Scientist: What does the target offer on the surface this binder covers? The target is the ribosomal silencing factor RsfS from a Bacillota bacterium, and the binder is a nanobody. Both chains are numbered sequentially from the first residue shown.
Target sequence: MALSPKEIVDIAHQAADDKKAKDITVLDISHISIICDYFLICTGGSRTQVQSVAEHIEEKLEEAGVKPLRKEGFREGTWILLDYGDVVVHVFQEMERDFYNLERLWGDAQVVEISAKA
Starting binder sequence: QVQLVESGGGLVQAGDSLRVSCAGSGFTSRFMWMGWFRQAPGKEREFVASILLNGMAMYADSVRGRFTISRDNAESMMYLQMNSLKPEDTAVYYCAATLEFTINPHDPDKYDYWGQGTQVTVSS

The two are predicted to dock like this:
């Protein structure tokens, strides 16, 4: 079953929320990147929570028939990247998220931020 | 078709500075990572520095504090300013780039586009 990029984002967002990830943010980067439409960015409080969030996202997307093209950083658990092509999921610990600052790749005006904070 | 072309290499004395450049053609202004690698005779290619689209830079320990990487996305250029050069810095310097996001920009296997290299020679 093929999923649209928005459907992938919606499933990943819910899965991150299920595992209590913080500051779940979706960025539209389609005007910046020629290969990717969205980043989903969220934060876990520990290596274990970061790993759990990423695993749960992967599980929920696999239940919907979608597997990542590649995964990076799972063992270290400080920044996990799940690449779904048009959507790239980033699960960070807080220090790494602040350091890399992906939300401001080109300044706030260039990237549309969609947040579902509880 | 993407092409990367290095320039600015040459022969300098130890302690001198040199700036090498990488010009991109095609759709190169949107590379997520651009980086510099170098290869000395008889050695494996090694990571020098990389720069993310937003300007965040990473450096090999051997060059930290002496080298500065920068990029001009509007002009599709990347630069490496090399200060306090040592004979050990003698190598062919390659620019590299990727459109894909990676958390491992020090890994040459993450880069899809490579230049042909420019020679930097530092005499004592």
């Amino acid at each position: 079953m093929a999923l649209s990029p928005k459907e992938i984002v919606d499933i990943a967002h819910q899965a991150a929320d299920d595992k209590k990830a913080k500051d779940i943010t979706v960025l539209d980067i389609s005007h910046i990147s020629i290969i990717c439409d969205y980043f989903l960015i969220c934060t876990g409080g520990s290596r274990t929570q970061v790993q759990s969030v990423a695993e749960h996202i992967e599980e929920k997307l696999e239940e919907a028939g979608v597997k990542p093209l590649r995964k990076e950083g799972f063992r270290e658990g400080t920044w996990i990247l799940l690449d779904y092509g048009d959507v790239v999921v980033h699960v960070f610990q807080e220090m790494e998220r602040d350091f890399y600052n992906l939300e401001r790749l080109w300044g706030d005006a260039q990237v549309v931020e969609i947040s579902a904070k509880a | 078709q993407v092409q990367l072309v290095e320039s600015g290499g040459g022969l300098v004395q130890a302690g001198d500075s040199l700036r090498v450049s990488c010009a991109g053609s095609g759709f190169t202004s949107r590379f997520m990572w651009m980086g510099w690698f170098r290869q000395a005779p008889g050695k494996e290619r090694e990571f020098v520095a990389s720069i993310l689209l937003n300007g965040m830079a990473m450096y090999a320990d051997s060059v930290r504090g002496r080298f500065t990487i920068s990029r001009d996305n509007a002009e599709s250029m990347m630069y490496l300013q090399m200060n306090s050069l040592k004979p050990e810095d003698t190598a062919v310097y390659y620019c590299a780039a990727t459109l894909e996001f990676t958390i491992n920009p020090h890994d040459p296997d993450k880069y899809d586009y490579w230049g042909q290299g420019t020679q930097v020679t530092v005499s004592s």

Colleague: A largely hydrophobic surface with charges set into it. Strands supply the target's Phe39, Trp79 and Leu81, along with charged Arg70, Glu72 and Asp83. A helix adds Phe99 and Tyr100, and loops add Ile35, Leu102, Leu105 and Trp106. In the starting model, the binder's CDR3 covers the strands while CDR2 covers the helix and Leu105. Everything I say about binding comes from a model that predicts structures, not from a bench experiment.

Scientist: Can you tell me whether M58K improves the affinity of this binder for the target? Met58, in CDR2, makes only slight contact with the target's Tyr100.

Colleague: Yes, predicted affinity improves, by a clear margin. Lys58 hydrogen-bonds to the target's Tyr100, probably because its side chain is polar where Met's is not. M58K is carried forward into the reference.

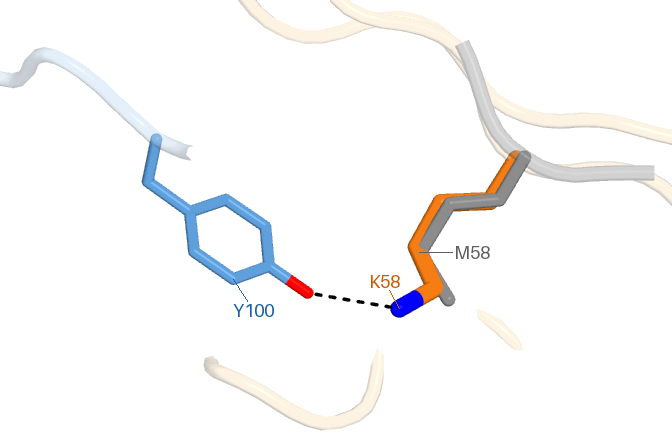
M58K beside the target's Tyr100, with the old side chain in gray, the new one in orange and the target in blue. Dashes in these pictures mark polar contacts in a single prediction; the text counts only contacts that most of the models share.

Scientist: If you tried R30G+N54S+I103L in the binder, what outcome for binding would you anticipate? Arg30 in CDR1 sits against the target's Ile32. In CDR2, Asn54 lies on Leu105, its side chain hydrogen-bonds to the backbone of Tyr100 and Asn101, and its own backbone bonds to that of Leu105. In CDR3, Ile103 bonds to Glu72 through its backbone and lies against Glu72, Trp79 and Leu81.

Colleague: A decline, by prediction. Gly30 hardly meets Ile32, Ser54 keeps Leu105 but loses its hydrogen bonds, and Leu103 loses only Leu81. Ser's shorter side chain may explain part of this, but the three substitutions can't be separated. The reference stands.

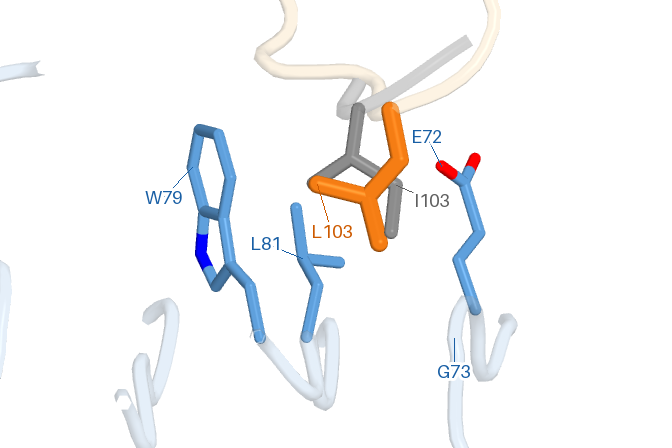
I103L among the target's Glu72, Gly73, Trp79 and Leu81.

Scientist: After L53Y+T102H, does the binder bind the target more or less avidly? Leu53 in CDR2 covers the target's Leu105 and Trp106, and Thr102 in CDR3 hydrogen-bonds to Glu72.

Colleague: Much less avidly, the prediction says. The model finds no placement it trusts for this mutant, so there are no new contacts to read. Both new side chains are bulkier, which may be the trouble, but neither can be blamed alone. The reference is unchanged.

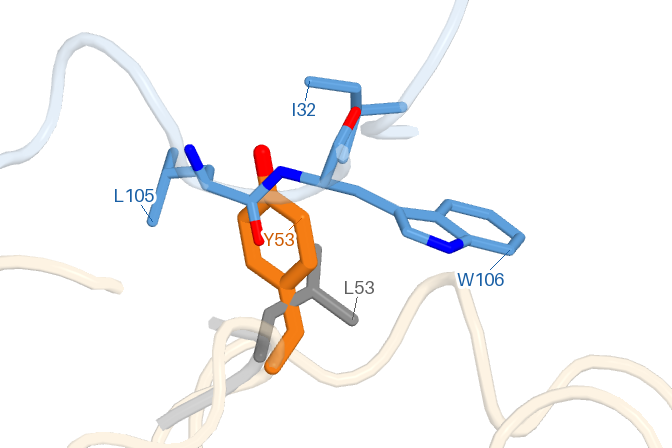
L53Y, with the mutant laid onto the earlier design's pose, near the target's Ile32, Leu105 and Trp106.

Scientist: Rate F27Y+L52I+T102Q: helps, hurts, or neutral? Phe27 in CDR1 rests on the target's Ile34, Leu52 in CDR2 rests on Leu105, and Thr102 has its bond to Glu72.

Colleague: Hurts, and badly, in the model's estimate. Again the predicted complex is too uncertain to interpret. Gln is polar like Thr but longer, so size at 102 might matter; with three substitutions made at once, that stays a guess. The reference stays.

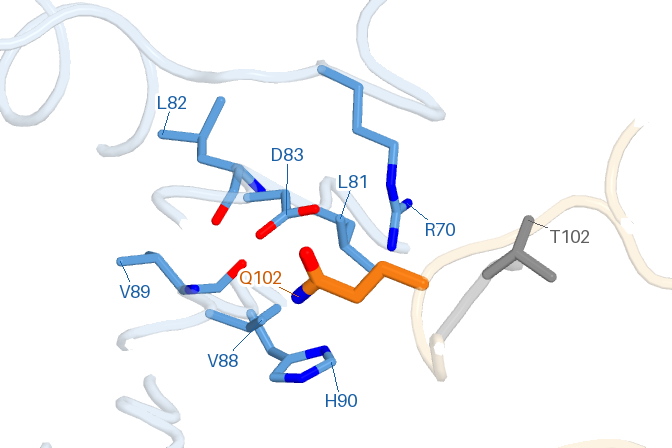
T102Q, with the mutant laid onto the earlier design's pose, near the target's Arg70, Leu81, Leu82, Asp83, Val88, Val89 and His90.

Scientist: Comment on whether M32I+T102D favours or disfavours binding to the target. Met32 in CDR1 lies against the target's Ser33, and Thr102 bonds to Glu72.

Colleague: It strongly disfavours predicted binding. No dependable interface comes out of the model. Asp at 102 would bring a negative charge towards the target's negative Glu72, a plausible cause, though M32I may contribute. This mutant is not kept.

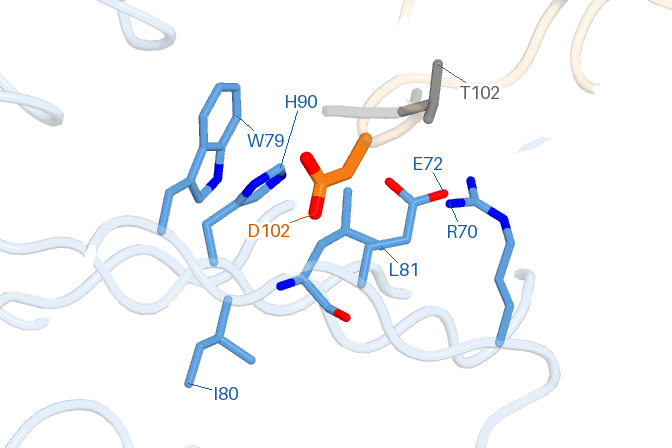
T102D, with the mutant laid onto the earlier design's pose, near the target's Arg70, Glu72, Trp79, Ile80, Leu81 and His90.

Scientist: Does L52A+L99Q improve the affinity of this binder for the target? Leu52 sits on the target's Leu105, and Leu99 in CDR3 sits on Ile34 and Ile35.

Colleague: No, predicted affinity drops, clearly but not drastically. Ala52 and Gln99 keep only marginal contact with those same residues. Elsewhere, the binder's Phe27 leaves Ile34, Leu53 leaves Leu105, and Asn54 loses its bond to the backbone of Tyr100. Less hydrophobic side chains on a hydrophobic patch probably explain it, without showing which one costs more. The reference holds.

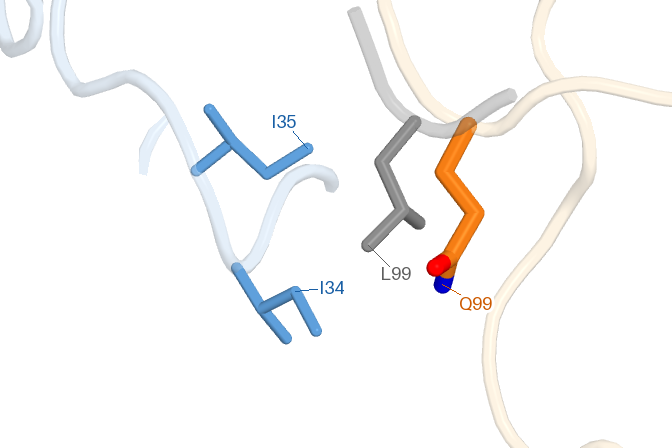
L99Q beside the target's Ile34 and Ile35.

Scientist: What outcome for binding would you anticipate from N54L+L99W+F101I? Asn54 has its hydrogen bonds to the target's Tyr100, Asn101 and Leu105, and Leu99 has Ile34 and Ile35. Phe101 in CDR3 lies against Phe39, Trp79, Leu81, His90 and Leu102, and its backbone bonds to Arg70.

Colleague: A steep decline, by prediction. The model can't place this mutant reliably. Leu54 has no polar side chain to replace Asn's hydrogen bonds, which is one likely loss among three substitutions. The reference remains.

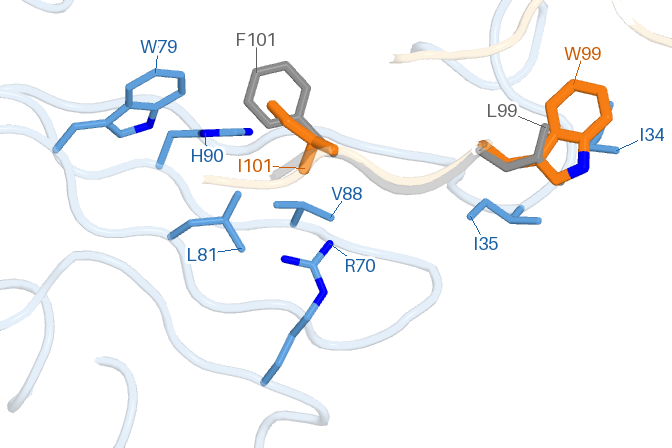
F101I and L99W, with the mutant laid onto the earlier design's pose, near the target's Ile34, Ile35, Arg70, Trp79, Leu81, Val88 and His90.

Scientist: After F27G+S29N, does the binder bind more or less avidly? Phe27 rests on the target's Ile34, while Ser29, also in CDR1, just brushes Trp106.

Colleague: Apparently neither; predicted binding is about the same. Neither Gly27 nor Asn29 holds a lasting contact with the target. The contact between Phe27 and Ile34 therefore seems to add little. With no gain, the reference stays as it was.

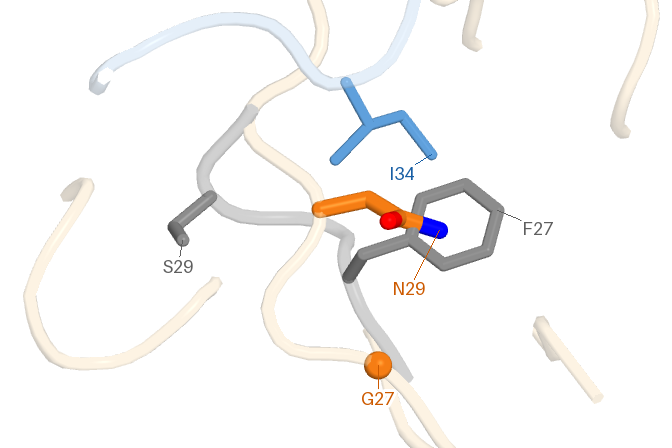
S29N and F27G, with the old binder laid onto the new pose, near the target's Ile34.

Scientist: Rate T102L on its own: helps, hurts, or neutral? Thr102 hydrogen-bonds to the target's Glu72.

Colleague: Hurts, by a large predicted margin, and here only one substitution is responsible. The model gives no trustworthy pose. Leu's side chain can't form a hydrogen bond, so losing the link to Glu72 is the likely reason. The reference keeps Thr102.

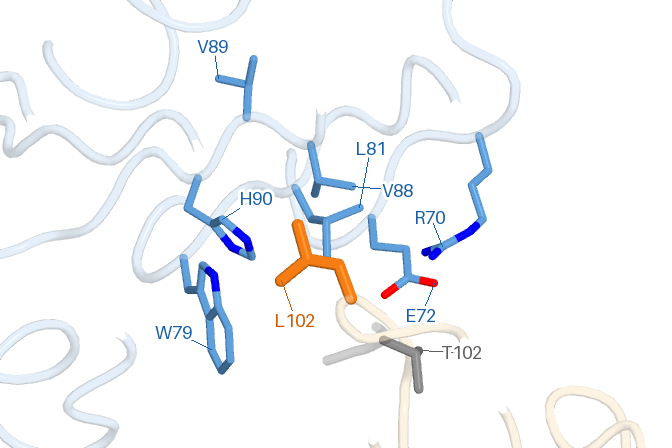
T102L, with the mutant laid onto the earlier design's pose, near the target's Arg70, Glu72, Trp79, Leu81, Val88, Val89 and His90.

Scientist: Does F101K+I103M+N104L favour or disfavour binding to the target? Phe101 and Ile103 cover the target's strand residues and bond through their backbones to Arg70 and Glu72 respectively. Asn104, also in CDR3, is at the edge of contact with Glu72.

Colleague: It disfavours predicted binding, heavily. The contacts can't be read with any confidence. A charged Lys facing a hydrophobic surface near the target's positive Arg70 is a poor match, and probably part of the cause. The reference is retained.

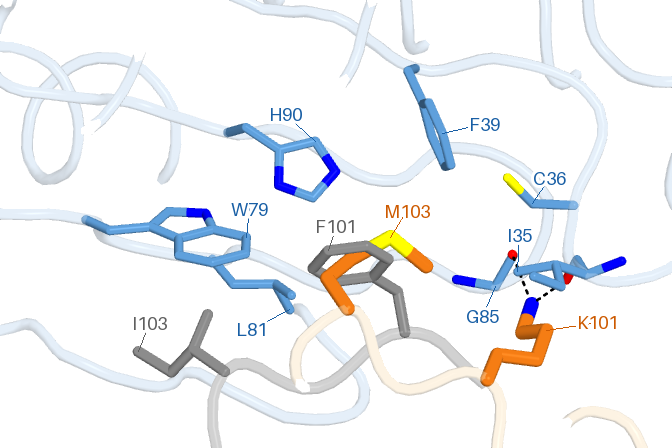
F101K and I103M near the target's Ile35, Cys36, Phe39, Trp79, Leu81, Gly85 and His90.

Scientist: Does F101W alone improve affinity for the target? Phe101 touches the target's Phe39, Trp79, Leu81, His90 and Leu102.

Colleague: No, predicted affinity drops by a clear step. Trp101 keeps Phe39, Leu81 and the backbone bond to Arg70 and picks up Leu105, but it gives up Trp79, His90 and Leu102. The binder's Leu99 also leaves Ile34. Trp is probably too large here. The reference keeps Phe101.

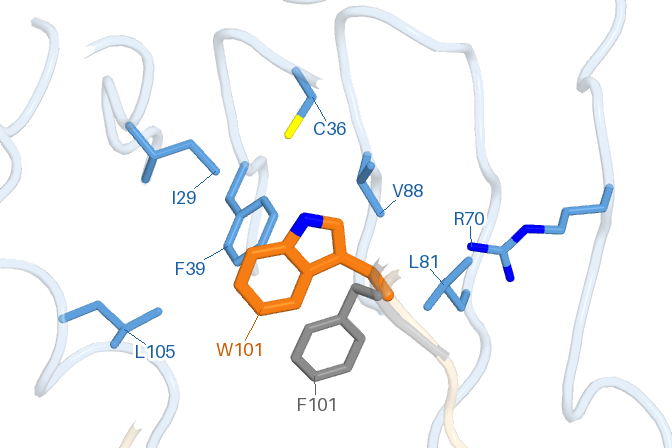
F101W near the target's Ile29, Cys36, Phe39, Arg70, Leu81, Val88 and Leu105.

Scientist: If you tried F27T+S29N+F101D, what would you anticipate? Phe27 has the target's Ile34, Ser29 has its faint touch on Trp106, and Phe101 has its hydrophobic neighbours.

Colleague: A large decline, by prediction, with no pose worth interpreting. Putting a charged Asp where Phe met hydrophobic residues is the likeliest cause, though it wasn't tested alone. The reference carries on.

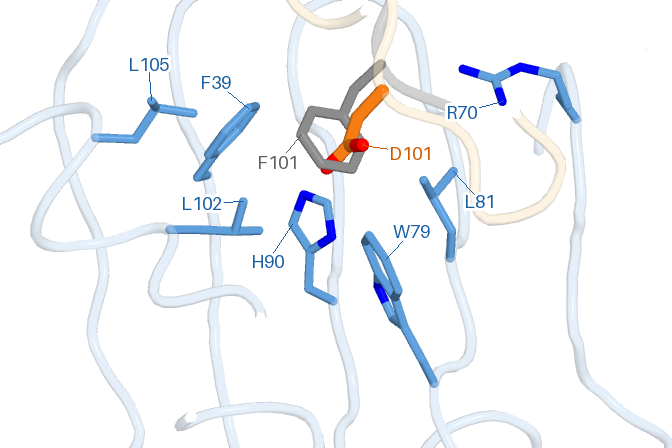
F101D near the target's Phe39, Arg70, Trp79, Leu81, His90, Leu102 and Leu105.

Scientist: After F27V+S29R+N54R, is binding more or less avid? Phe27 and Ser29 have the contacts just described, and Asn54 has its hydrogen bonds and its contact with the target's Leu105.

Colleague: Less avid, by a clear predicted margin. Val27 and Arg29 find no stable partner. Arg54 still covers Leu105 but makes none of Asn's hydrogen bonds. The binder's Phe101 gains Trp106, while Leu53 loses Leu105 and Met56 loses Phe99. The missing bonds at 54 probably matter, but the substitutions came together. The reference stays.

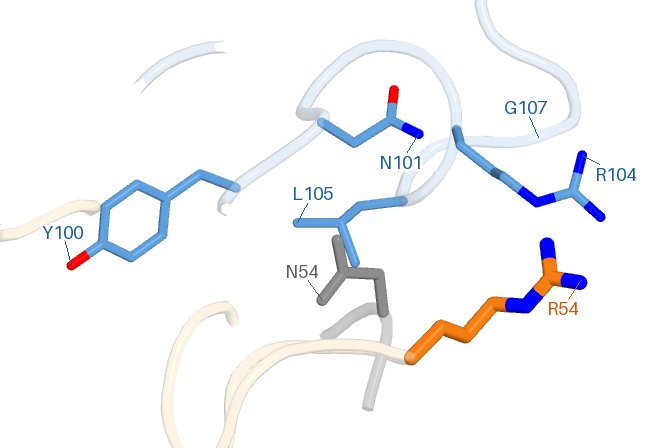
N54R near the target's Tyr100, Asn101, Arg104, Leu105 and Gly107.

Scientist: Rate M32L+E100R+F101L: helps, hurts, or neutral? Met32 lies against the target's Ser33. Glu100 in CDR3 touches Ile35 and forms a salt bridge with Arg70, but sits near the like-charged Asp83. Phe101 has its usual set.

Colleague: Helps, by a large predicted margin. Leu32 now meets Leu105 and Trp106, and the binder's Trp33 gains Tyr100. Arg100 keeps Ile35 but gives up the salt bridge with Arg70. Leu101 keeps Phe39, Trp79, Leu102 and the backbone bond, losing Leu81 and His90, and Phe27 loses Ile34. Removing the repulsion between Glu100 and Asp83 may help, but credit can't be divided among the three. All three are carried forward.

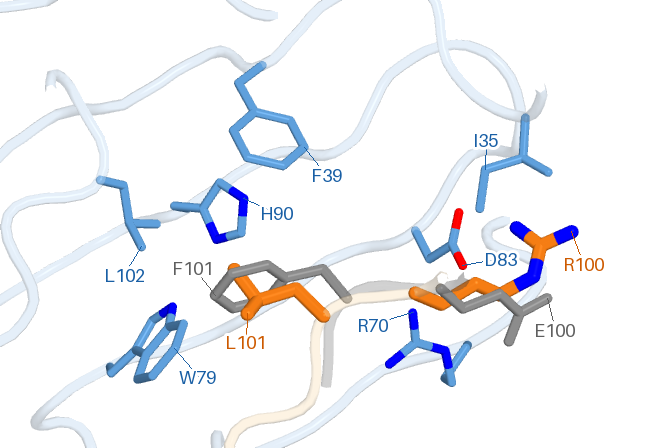
F101L and E100R near the target's Ile35, Phe39, Arg70, Trp79, Asp83, His90 and Leu102.

Scientist: Does M56A+I103V favour or disfavour binding? Met56 in CDR2 covers the target's Phe99 and Tyr100. Ile103 covers Glu72, Trp79 and Leu81 and has its backbone bond to Glu72.

Colleague: It favours predicted binding, clearly. Val103 keeps every contact Ile103 had. Ala56 keeps only Phe99, but the binder's Lys58 now reaches Phe99 too. Leu32 loses Leu105 and Leu101 loses Trp79. The smaller Ala may leave room for Lys58, though the contacts don't settle it. Both substitutions join the reference.

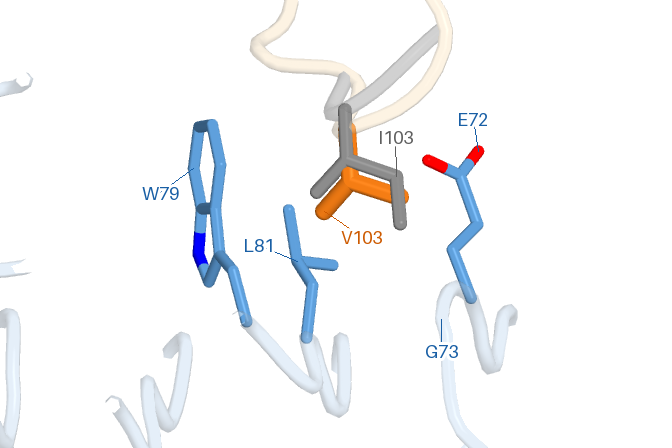
I103V near the target's Glu72, Gly73, Trp79 and Leu81.

Scientist: Does L52I+L101V+K110R improve affinity? Leu52 rests on the target's Leu105, Leu101 on Phe39 and Leu102 with its backbone bond to Arg70, and Lys110 in CDR3 forms a salt bridge with Glu72.

Colleague: No, predicted affinity drops sharply. Yet Ile52 keeps Leu105, Arg110 keeps the salt bridge, and Val101 touches Phe39, Trp79, Leu81 and His90, losing only Leu102. The binder's Leg99 gains Ile35, and Lys58 loses Phe99. These contacts don't explain so large a fall. The reference stays.

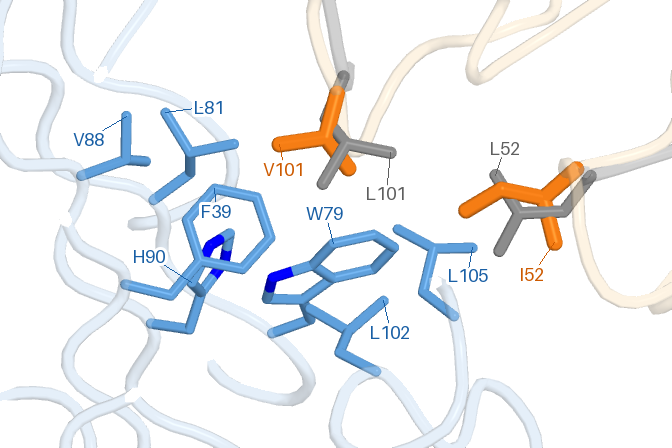
L101V and L52I near the target's Phe39, Trp79, Leu81, Val88, His90, Leu102 and Leu105.

Scientist: What would you anticipate from L99G+L101V? Leu99 now only skims the target's Ile35, and Leu101 has Phe39, Leu102 and the bond to Arg70.

Colleague: A decline, clear but not extreme, by prediction. Gly99 skims Ile35 just as Leu did, and Val101 again gains Trp79, Leu81 and His90 while losing Leu102. The binder's Arg100, however, loses Ile35 and its salt bridge with Asp83. That may be part of the cost, but the cause remains open. The reference is kept.

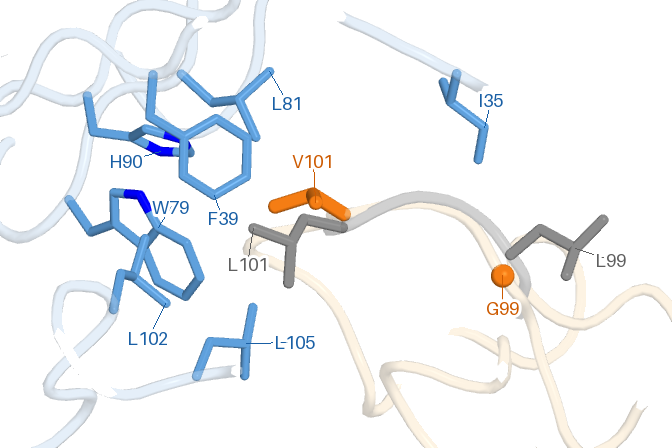
L101V and L99G near the target's Ile35, Phe39, Trp79, Leu81, His90, Leu102 and Leu105.

Scientist: After R100K, does the binder bind more or less avidly? Arg100 touches the target's Ile35 and Arg70, a like charge, and forms a salt bridge with Asp83.

Colleague: Apparently neither; predicted binding looks unchanged. Lys100 merely grazes Arg70 and no longer bridges to Asp83, while the binder's Leu101 regains Trp79. Keeping the positive charge may be enough, since the salt bridge itself seems dispensable. The reference keeps Arg100.

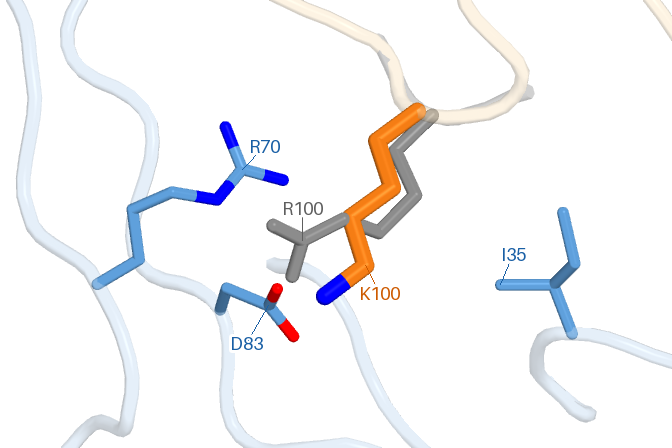
R100K near the target's Ile35, Arg70 and Asp83.

Scientist: So which design stands at the end?

Colleague: The one carrying M32L, M56A, M58K, E100R, F101L and I103V. It is predicted to bind far better than the starting design, and the model is confident of its interface.
Final binder sequence: QVQLVESGGGLVQAGDSLRVSCAGSGFTSRFLWMGWFRQAPGKEREFVASILLNGAAKYADSVRGRFTISRDNAESMMYLQMNSLKPEDTAVYYCAATLRLTVNPHDPDKYDYWGQGTQVTVSS

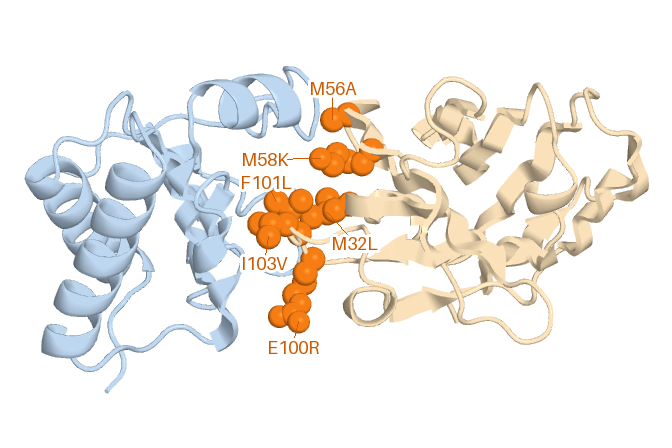
The whole final complex, with the target in pale blue, the binder in pale orange and the side chains that differ from the start as orange spheres.

Scientist: What does this target want from a binder, then?

Colleague: The predictions favor Thr at 102, beside the target's Glu72. Leu there fails alone, and His, Gln and Asp each sit in mutants that fall far. At 101 they favor a mid-sized hydrophobic residue against Phe39 and Leu102. Trp alone is worse, Lys and Asp appear only in poor mutants, and Leu came in with a large gain. Even so, Ile and Val appear only in losing combinations, so shape may matter as well as size.

At 103, Val or Ile suits the strand surface, while Leu and Met occur only in weaker mutants. In CDR2, Lys58 is the clearest gain, through Tyr100. Asn54 is worth keeping for its hydrogen bonds to the target's backbone, since Ser, Leu and Arg all appear in losing mutants. Leu52 and Leu53 cover Leu105, and their replacements have fared no better, though never alone. Position 100 accepts Arg or Lys equally, and position 27 seems to ask for little.

What to avoid is charge at 101, loss of the small polar residue at 102, and trust in contact counts alone: Val101 touches more of the target, yet both mutants carrying it are predicted to be worse.